User: How does this 64-residue minibinder sit on its target, a Uma2 family endonuclease from a Chloroflexia bacterium?

Starting design: MKKRREIILILRNKDGKILAALITSGGENYLYPAPGITEEEAKEALADFSKNPDNYTIELKFRR

Target: MVVVHRIDPATYERLAVHDEYRFVELRDGVLVEKPPVTFRHAGTIDRLARELNIQLDPEAFTVSSNNARLRVGNSYVVPDLVVLPAVVVEAMLERTPDRLAVFDDPVPLVVEVWSPSTGGYDMETKLPLYQARGDREIWRPHPIERTLTTSVRGIDGSYAETIHTVGIVECAALPGVRVDLGRLFG

This is the structural model for those sequences.
Amino acid sequence: MVVVHRIDPATYERLAVHDEYRFVELRDGVLVEKPPVTFRHAGTIDRLARELNIQLDPEAFTVSSNNARLRVGNSYVVPDLVVLPAVVVEAMLERTPDRLAVFDDPVPLVVEVWSPSTGGYDMETKLPLYQARGDREIWRPHPIERTLTTSVRGIDGSYAETIHTVGIVECAALPGVRVDLGRLFG
Amino acid sequence: MKKRREIILILRNKDGKILAALITSGGENYLYPAPGITEEEAKEALADFSKNPDNYTIELKFRR
């Protein structure tokens, strides 16, 4: 007999510590593969990470690619890139130095780069999860269209969405961070 | 355009006996208890894995 079964957070976290599961997310209790990325997709992530690391104080912020799990309810998602307050990362490492890196609190910046392997699916399904977490700013670069869509959380909890096609984009949640779209998309 | 692969998870006890398989399909997980294993036993084993991981082995596979 077969049954629909939703995996609880504790079980998922036990699975996810093993290396072979590092690209498995949990979406409302359902296991979902985070598929391998193309070179162009990875290159966009790498260039953004470089710009952020140049501009951010490493004692204040940690930039993480394809590694951190952001939790909301029964969902655990691995963003292409996330900026975390360094104190949060330090506290997590002090408590669980060799355990799965799971973050419950809102973060300043989450990035999801469009890829042909997922199309619009990740943008449509993950964006509400990041918003429900209260993440302060969400960036969705599209390397083929060469656009950056930013979603910025306002005081009332609503998100203001802007599509940028040229020039320099400022990160509202990380004052002083400026990203040139031409450099981002190479 | 690539599609996400299905995930197959095989749960075994210490002796290597398969207790259940879990397969993702169409946005759901489907739990298949092994012959002689009830639905409730399979769910309990998965829950017990989180508390007592050394009593089980889990094998992960991907299929398109």
């Amino acid at each position: 007999m077969v049954v629909v079964h939703r995996i609880d957070p504790a079980t998922y976290e036990r699975l996810a510590v093993h290396d072979e599961y590092r690209f498995v997310e949990l979406r409302d209790g359902v296991l979902v593969e985070k598929p391998p990325v193309t070179f162009r997709h990875a290159g966009t992530i790498d260039r953004l990470a470089r710009e952020l690391n140049i501009q951010l104080d490493p004692e204040a912020f940690t930039v993480s690619s394809n590694n951190a799990r952001l939790r909301v309810g029964n969902s655990y998602v691995v963003p292409d890139l996330v900026v975390l307050p360094a104190v949060v990362v330090e506290a997590m490492l002090e408590r669980t130095p060799d355990r799965l890196a799971v973050f419950d609190d809102p973060v300043p910046l989450v990035v999801e780069v469009w890829s042909p392997s997922t199309g619009g699916y990740d943008m449509e399904t993950k964006l509400p999860l990041y918003q429900a977490r209260g993440d302060r700013e969400i960036w969705r670069p599209h390397p083929i269209e060469r656009t950056l869509t930013t979603s910025v959380r306002g005081i009332d909890g609503s998100y203001a969405e802007t599509i940028h096609t040229v020039g320099i984009v400022e990160c509202a949640a990380l004052p002083g961070v400026r990203v040139d779209l031409g450099r981002l998309f190479g | 355009m690539k599609k996400r692969r299905e995930i197959i998870l095989i749960l075994r006890n210490k002796d290597g006996k398969i207790l259940a398989a879990l397969i993702t399909s169409g946005g759901e997980n489907y739990l298949y208890p092994a012959p002689g294993i009830t639905e409730e036993e399979a769910k309990e084993a998965l829950a017990d894995f989180s508390k007592n991981p050394d009593n089980y082995t889990i094998e992960l596979k991907f299929r398109r």

Advisor: The binder's third strand pairs with the target's N-terminal segment, with binder N29 and L31 making backbone hydrogen bonds to target H5 and V3. Binder I7 and F62 cover a patch around target V24, while binder F49 and S50 rest against the target helix carrying R14 and L15. Nothing here is measured in a lab: structures and outcomes alike are computed.

User: Is binding predicted to be tighter or looser after S50Y?

Advisor: Looser. The helix serine fits against target A10 and T11, with a backbone hydrogen bond to R14. Tyrosine keeps T11 but trades the others for a hydrogen bond and packing with target H5, suggesting the ring is too bulky for the original fit. The start remains the working design.

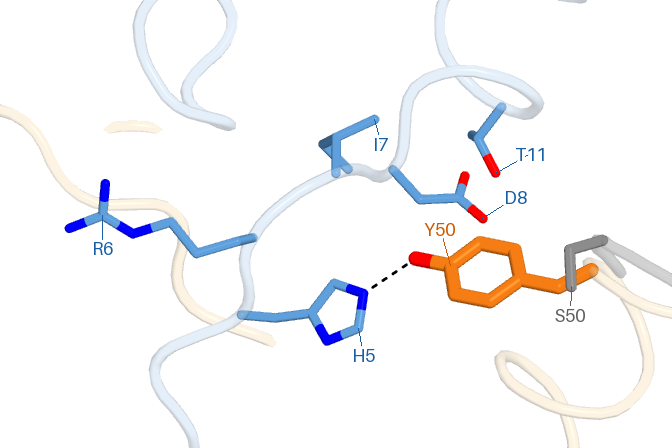
S50Y near target H5 and T11, with the old binder laid onto the new pose, the old side chain gray, the new orange and target residues blue. These views use one predicted model apiece and draw its polar contacts as dashes; the text counts only contacts that most of the models share.

User: What's the computed verdict on L9E?

Advisor: Very unfavourable, with much weaker predicted binding. This first-strand leucine touches target L15, and with glutamate the binder cannot be placed reliably. Burying a charge beside that nonpolar side chain may be the cost.

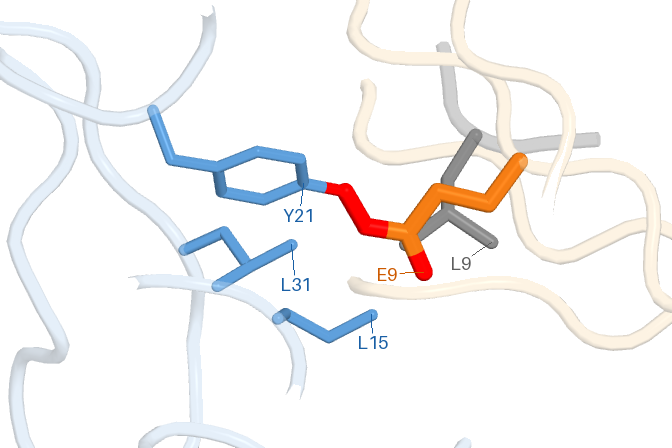
L9E with target L15, Y21 and L31.

User: Is I58L predicted to strengthen or weaken binding?

Advisor: Neither; it stays about the same. Both isomers, on the fourth strand, touch target L15 and make a backbone hydrogen bond to Y21, so either shape seems acceptable. The working design keeps isoleucine.

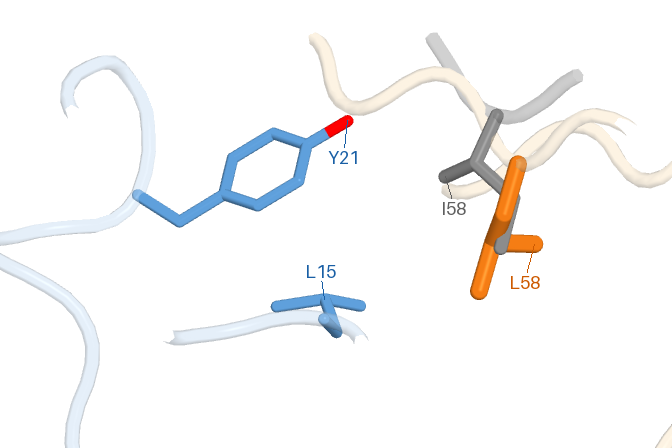
I58L with target L15 and Y21.

User: How does the T24A mutant compare with the working design in predicted affinity?

Advisor: It outperforms it by a wide margin and becomes the working design. Both residues lie against target L31 from the second strand, so the contacts don't explain the gain. Possibly a methyl group suits that leucine better than a branched, partly polar side chain.

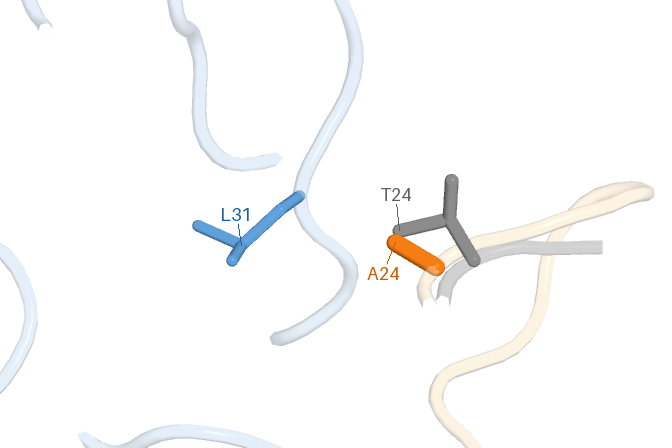
T24A beside target L31.

User: Is the P33N/F49M/L60V mutant expected to be a stronger or weaker binder?

Advisor: Much weaker. Binder position 33 only grazes target M1 either way, methionine keeps phenylalanine's contacts with target R14 and L15, and valine at 60 keeps target Y21 but loses E20. Reduced nonpolar coverage could be responsible, though no single replacement can be blamed.

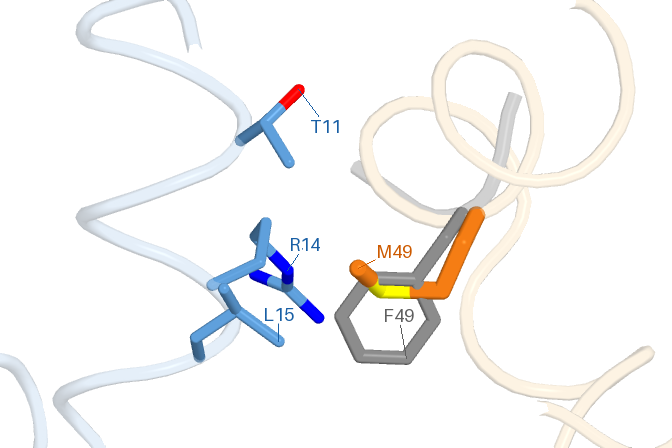
F49M with target T11, R14 and L15.

User: Tighter or looser in the prediction after L9N?

Advisor: Neither, really, so leucine stays. Asparagine exchanges packing against target L15 for a hydrogen bond to Y21. Since a neutral polar residue is tolerated, the earlier glutamate probably suffers from its charge or length rather than polarity alone.

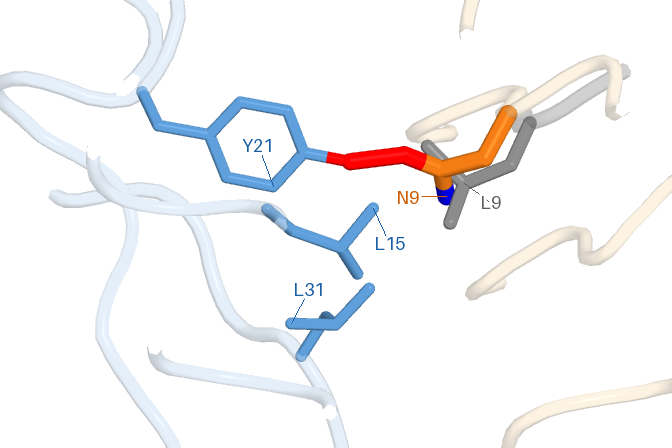
L9N with target L15, Y21 and L31.

User: What's the verdict on E39V?

Advisor: Neutral. Predicted binding is essentially unchanged, and the working design stays as it is. Either helix residue contacts target V3, and binder L31 now joins in, to no evident benefit.

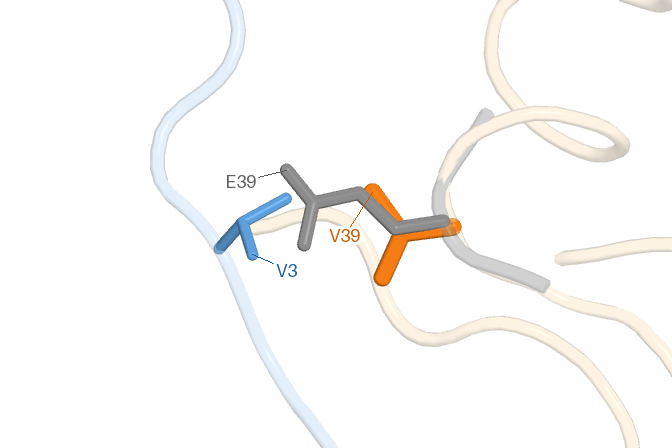
E39V beside target V3.

User: Is G26D predicted to strengthen or weaken binding?

Advisor: To strengthen it, so the working design now carries T24A/G26D. Neither loop residue makes a lasting contact with the target, leaving the gain unexplained by contacts. Aspartate might restrain the loop leading into the third strand.

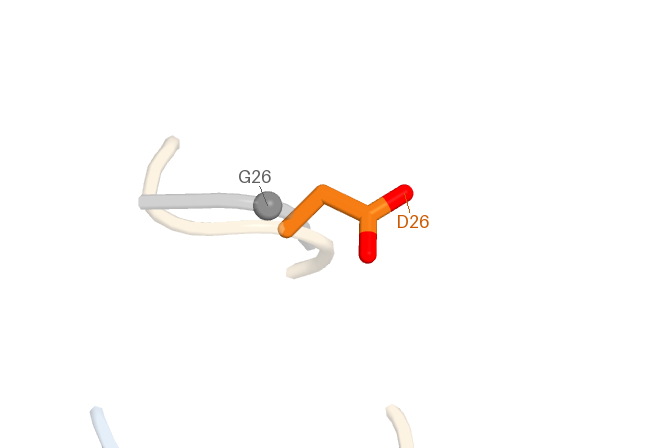
G26D, with no target residue close enough to draw.

User: How does G27A compare with that design in modelled affinity?

Advisor: It falls short. The loop glycine brushes target V30, and alanine also brushes R6. Other contacts rearrange, and binder I8 loses its backbone hydrogen bond to target Y21. The loop may need a backbone shape that glycine adopts more easily.

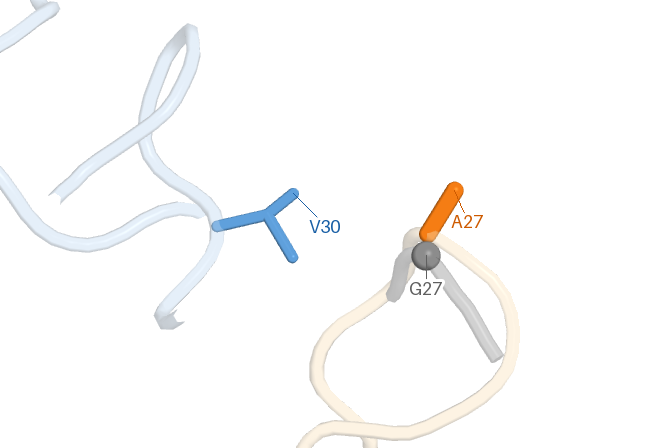
G27A beside target V30.

User: Is R4Q/E39V/S50A expected to bind more strongly or more weakly?

Advisor: More strongly, and all three replacements join the working design. Glutamine gives up the loop arginine's contacts, including a salt bridge to target D122, but removes a positive charge near target R27. Valine keeps target V3 while losing M1, and alanine preserves serine's contacts. Relieved repulsion or better nonpolar packing could contribute, but neither is isolated, and E39V alone is neutral in the earlier design.

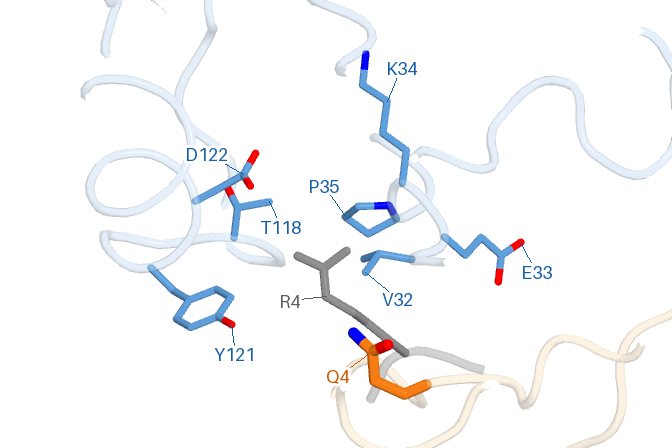
R4Q with target V32, E33 and D122.

User: Is modelled binding tighter or looser after A47S?

Advisor: Neither, really. This helix alanine skims target T11, and serine also skims D8. The position seems too peripheral for a hydroxyl to matter, and alanine stays.

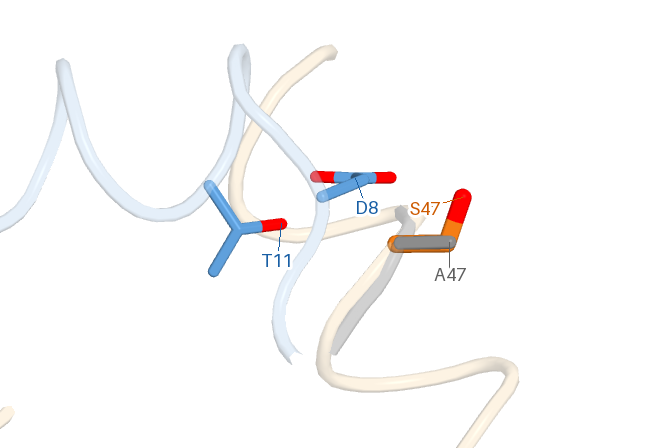
A47S with target D8 and T11.

User: What's the verdict on L22E?

Advisor: Unfavourable, with weaker predicted binding. The second-strand leucine rests on target I7. Glutamate keeps that contact and hydrogen-bonds to target H5, but binder N29 loses a hydrogen bond to the H5 backbone. The new bond probably cannot repay that loss and the partial burial of a charge.

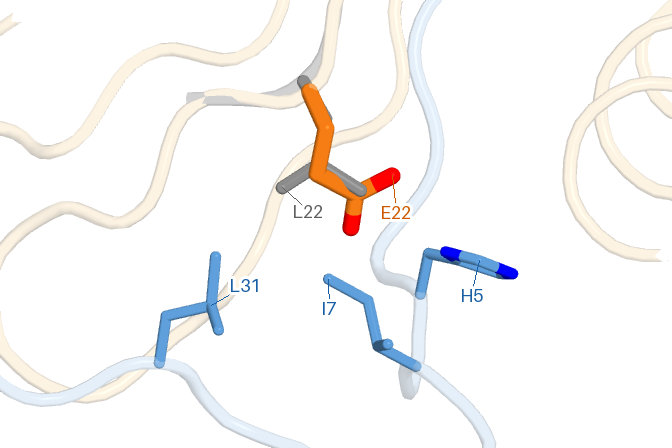
L22E with target H5, I7 and L31.

User: Is I8L/A24V/E28K predicted to strengthen or weaken binding?

Advisor: To weaken it greatly. Binder position 8 keeps its backbone bond to target Y21, and 24 still touches target L31. Lysine at 28 loses the salt bridge to target R6, while valine restores threonine-like branching at 24. Both are plausible costs, but this mutant cannot separate the three replacements.

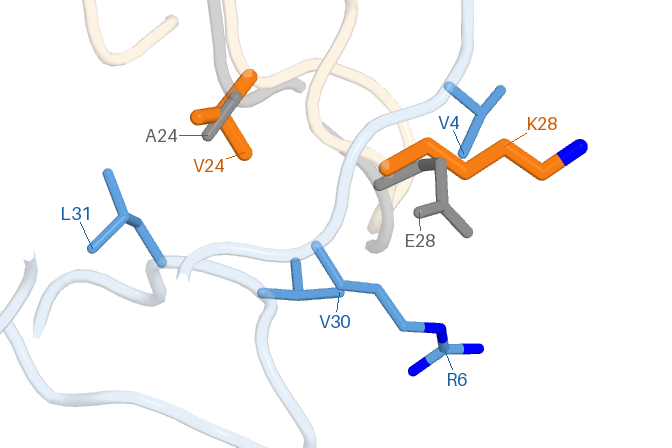
E28K and A24V with target V4, R6, V30 and L31.

User: Is the F49Y mutant a stronger or weaker binder in the prediction?

Advisor: Neither, about on par with the working design, which keeps phenylalanine. Both rings lie against target R14 and L15. Tyrosine adds a hydrogen bond to target H18, which may merely replace bonds to water.

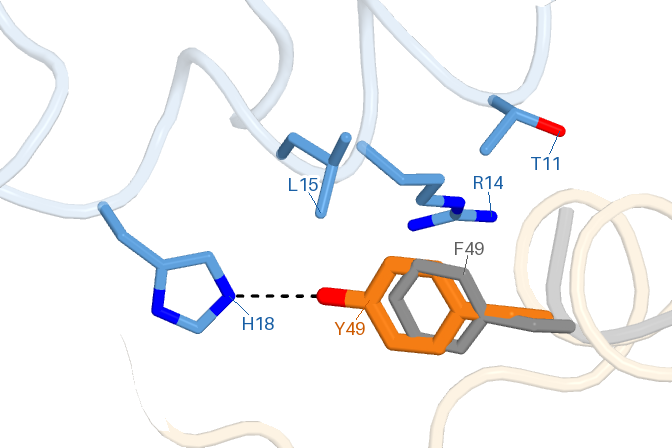
F49Y with target R14, L15 and H18.

User: How does L60Y compare with the working design in computed affinity?

Advisor: It falls short. The fourth-strand leucine contacts target H18, E20 and Y21. Tyrosine adds target L15, while binder I58 shifts from target H18 to L15. The larger ring may crowd its neighbour, so touching more residues need not help.

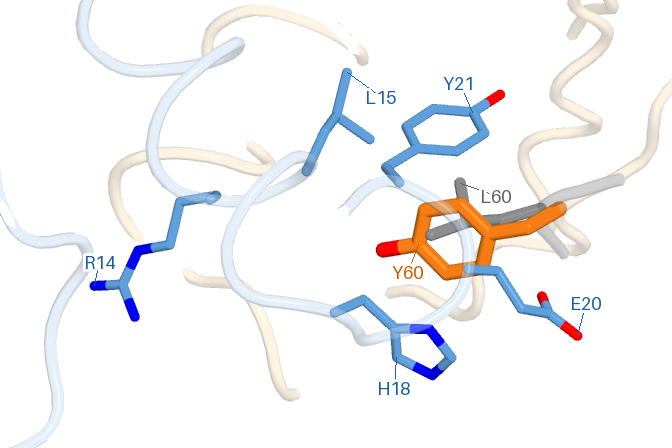
L60Y with target L15, H18, E20 and Y21.

User: Is the N29W mutant predicted to be a stronger or weaker binder?

Advisor: Far weaker. Besides pairing its backbone with target H5 and touching V30, asparagine uses its side chain to hydrogen-bond to the backbones of target H5, G29 and L31. With tryptophan, no dependable bound arrangement emerges. Its bulky ring presumably cannot fit there or reproduce the amide's network.

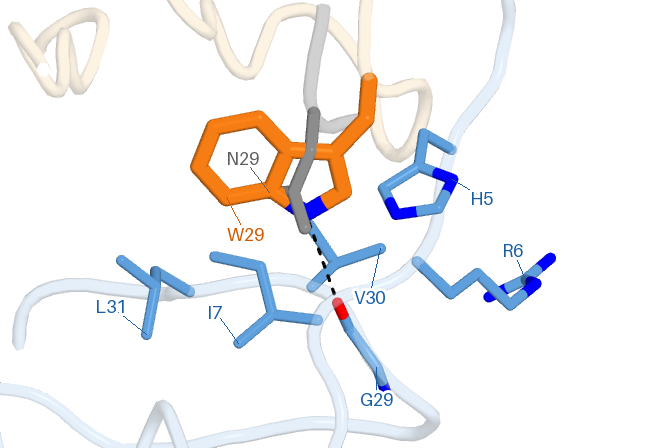
N29W with target H5, G29, V30 and L31.

User: Which design comes out best, and what does this target want?

Advisor: The best carries R4Q/T24A/G26D/E39V/S50A. It is predicted to bind far better than the start, with a confidently modelled interface.

Final design: MKKQREIILILRNKDGKILAALIASDGENYLYPAPGITVEEAKEALADFAKNPDNYTIELKFRR

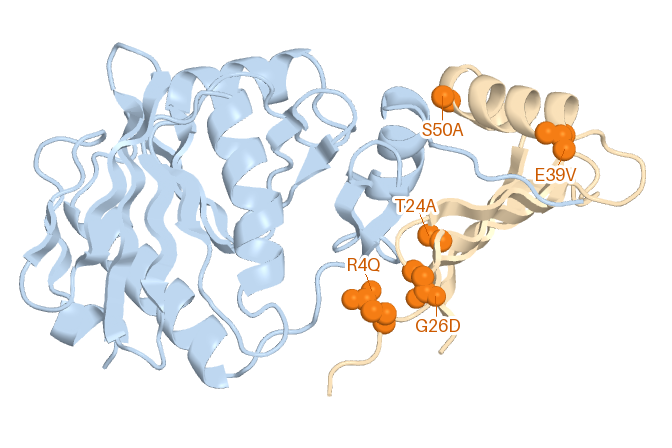
The whole final complex, with the target pale blue, the binder pale orange and side chains that differ from the start as orange spheres.

The predictions favour a binder strand paired with the target's N-terminal segment, anchored by asparagine at 29 and probably helped by an acidic residue at 28 facing target R6. They favour alanine at 24 against target L31, leucine at 22 against target I7, and leucine at 60 beside target Y21. Against the target helix, binder position 50 suits a small residue, and 49 accepts phenylalanine or tyrosine. Binder I7 and F62 supply broad nonpolar packing, though neither is varied. In the binder's loop, aspartate at 26 and glycine at 27 are preferred despite making little or no contact.

The predictions argue against glutamate at binder positions 9 and 22, and against large rings at 29, 50 and 60. Branching at 24 and a positive charge at 28 also look risky. On this target, a side chain that fits appears to count for more than an extra hydrogen bond.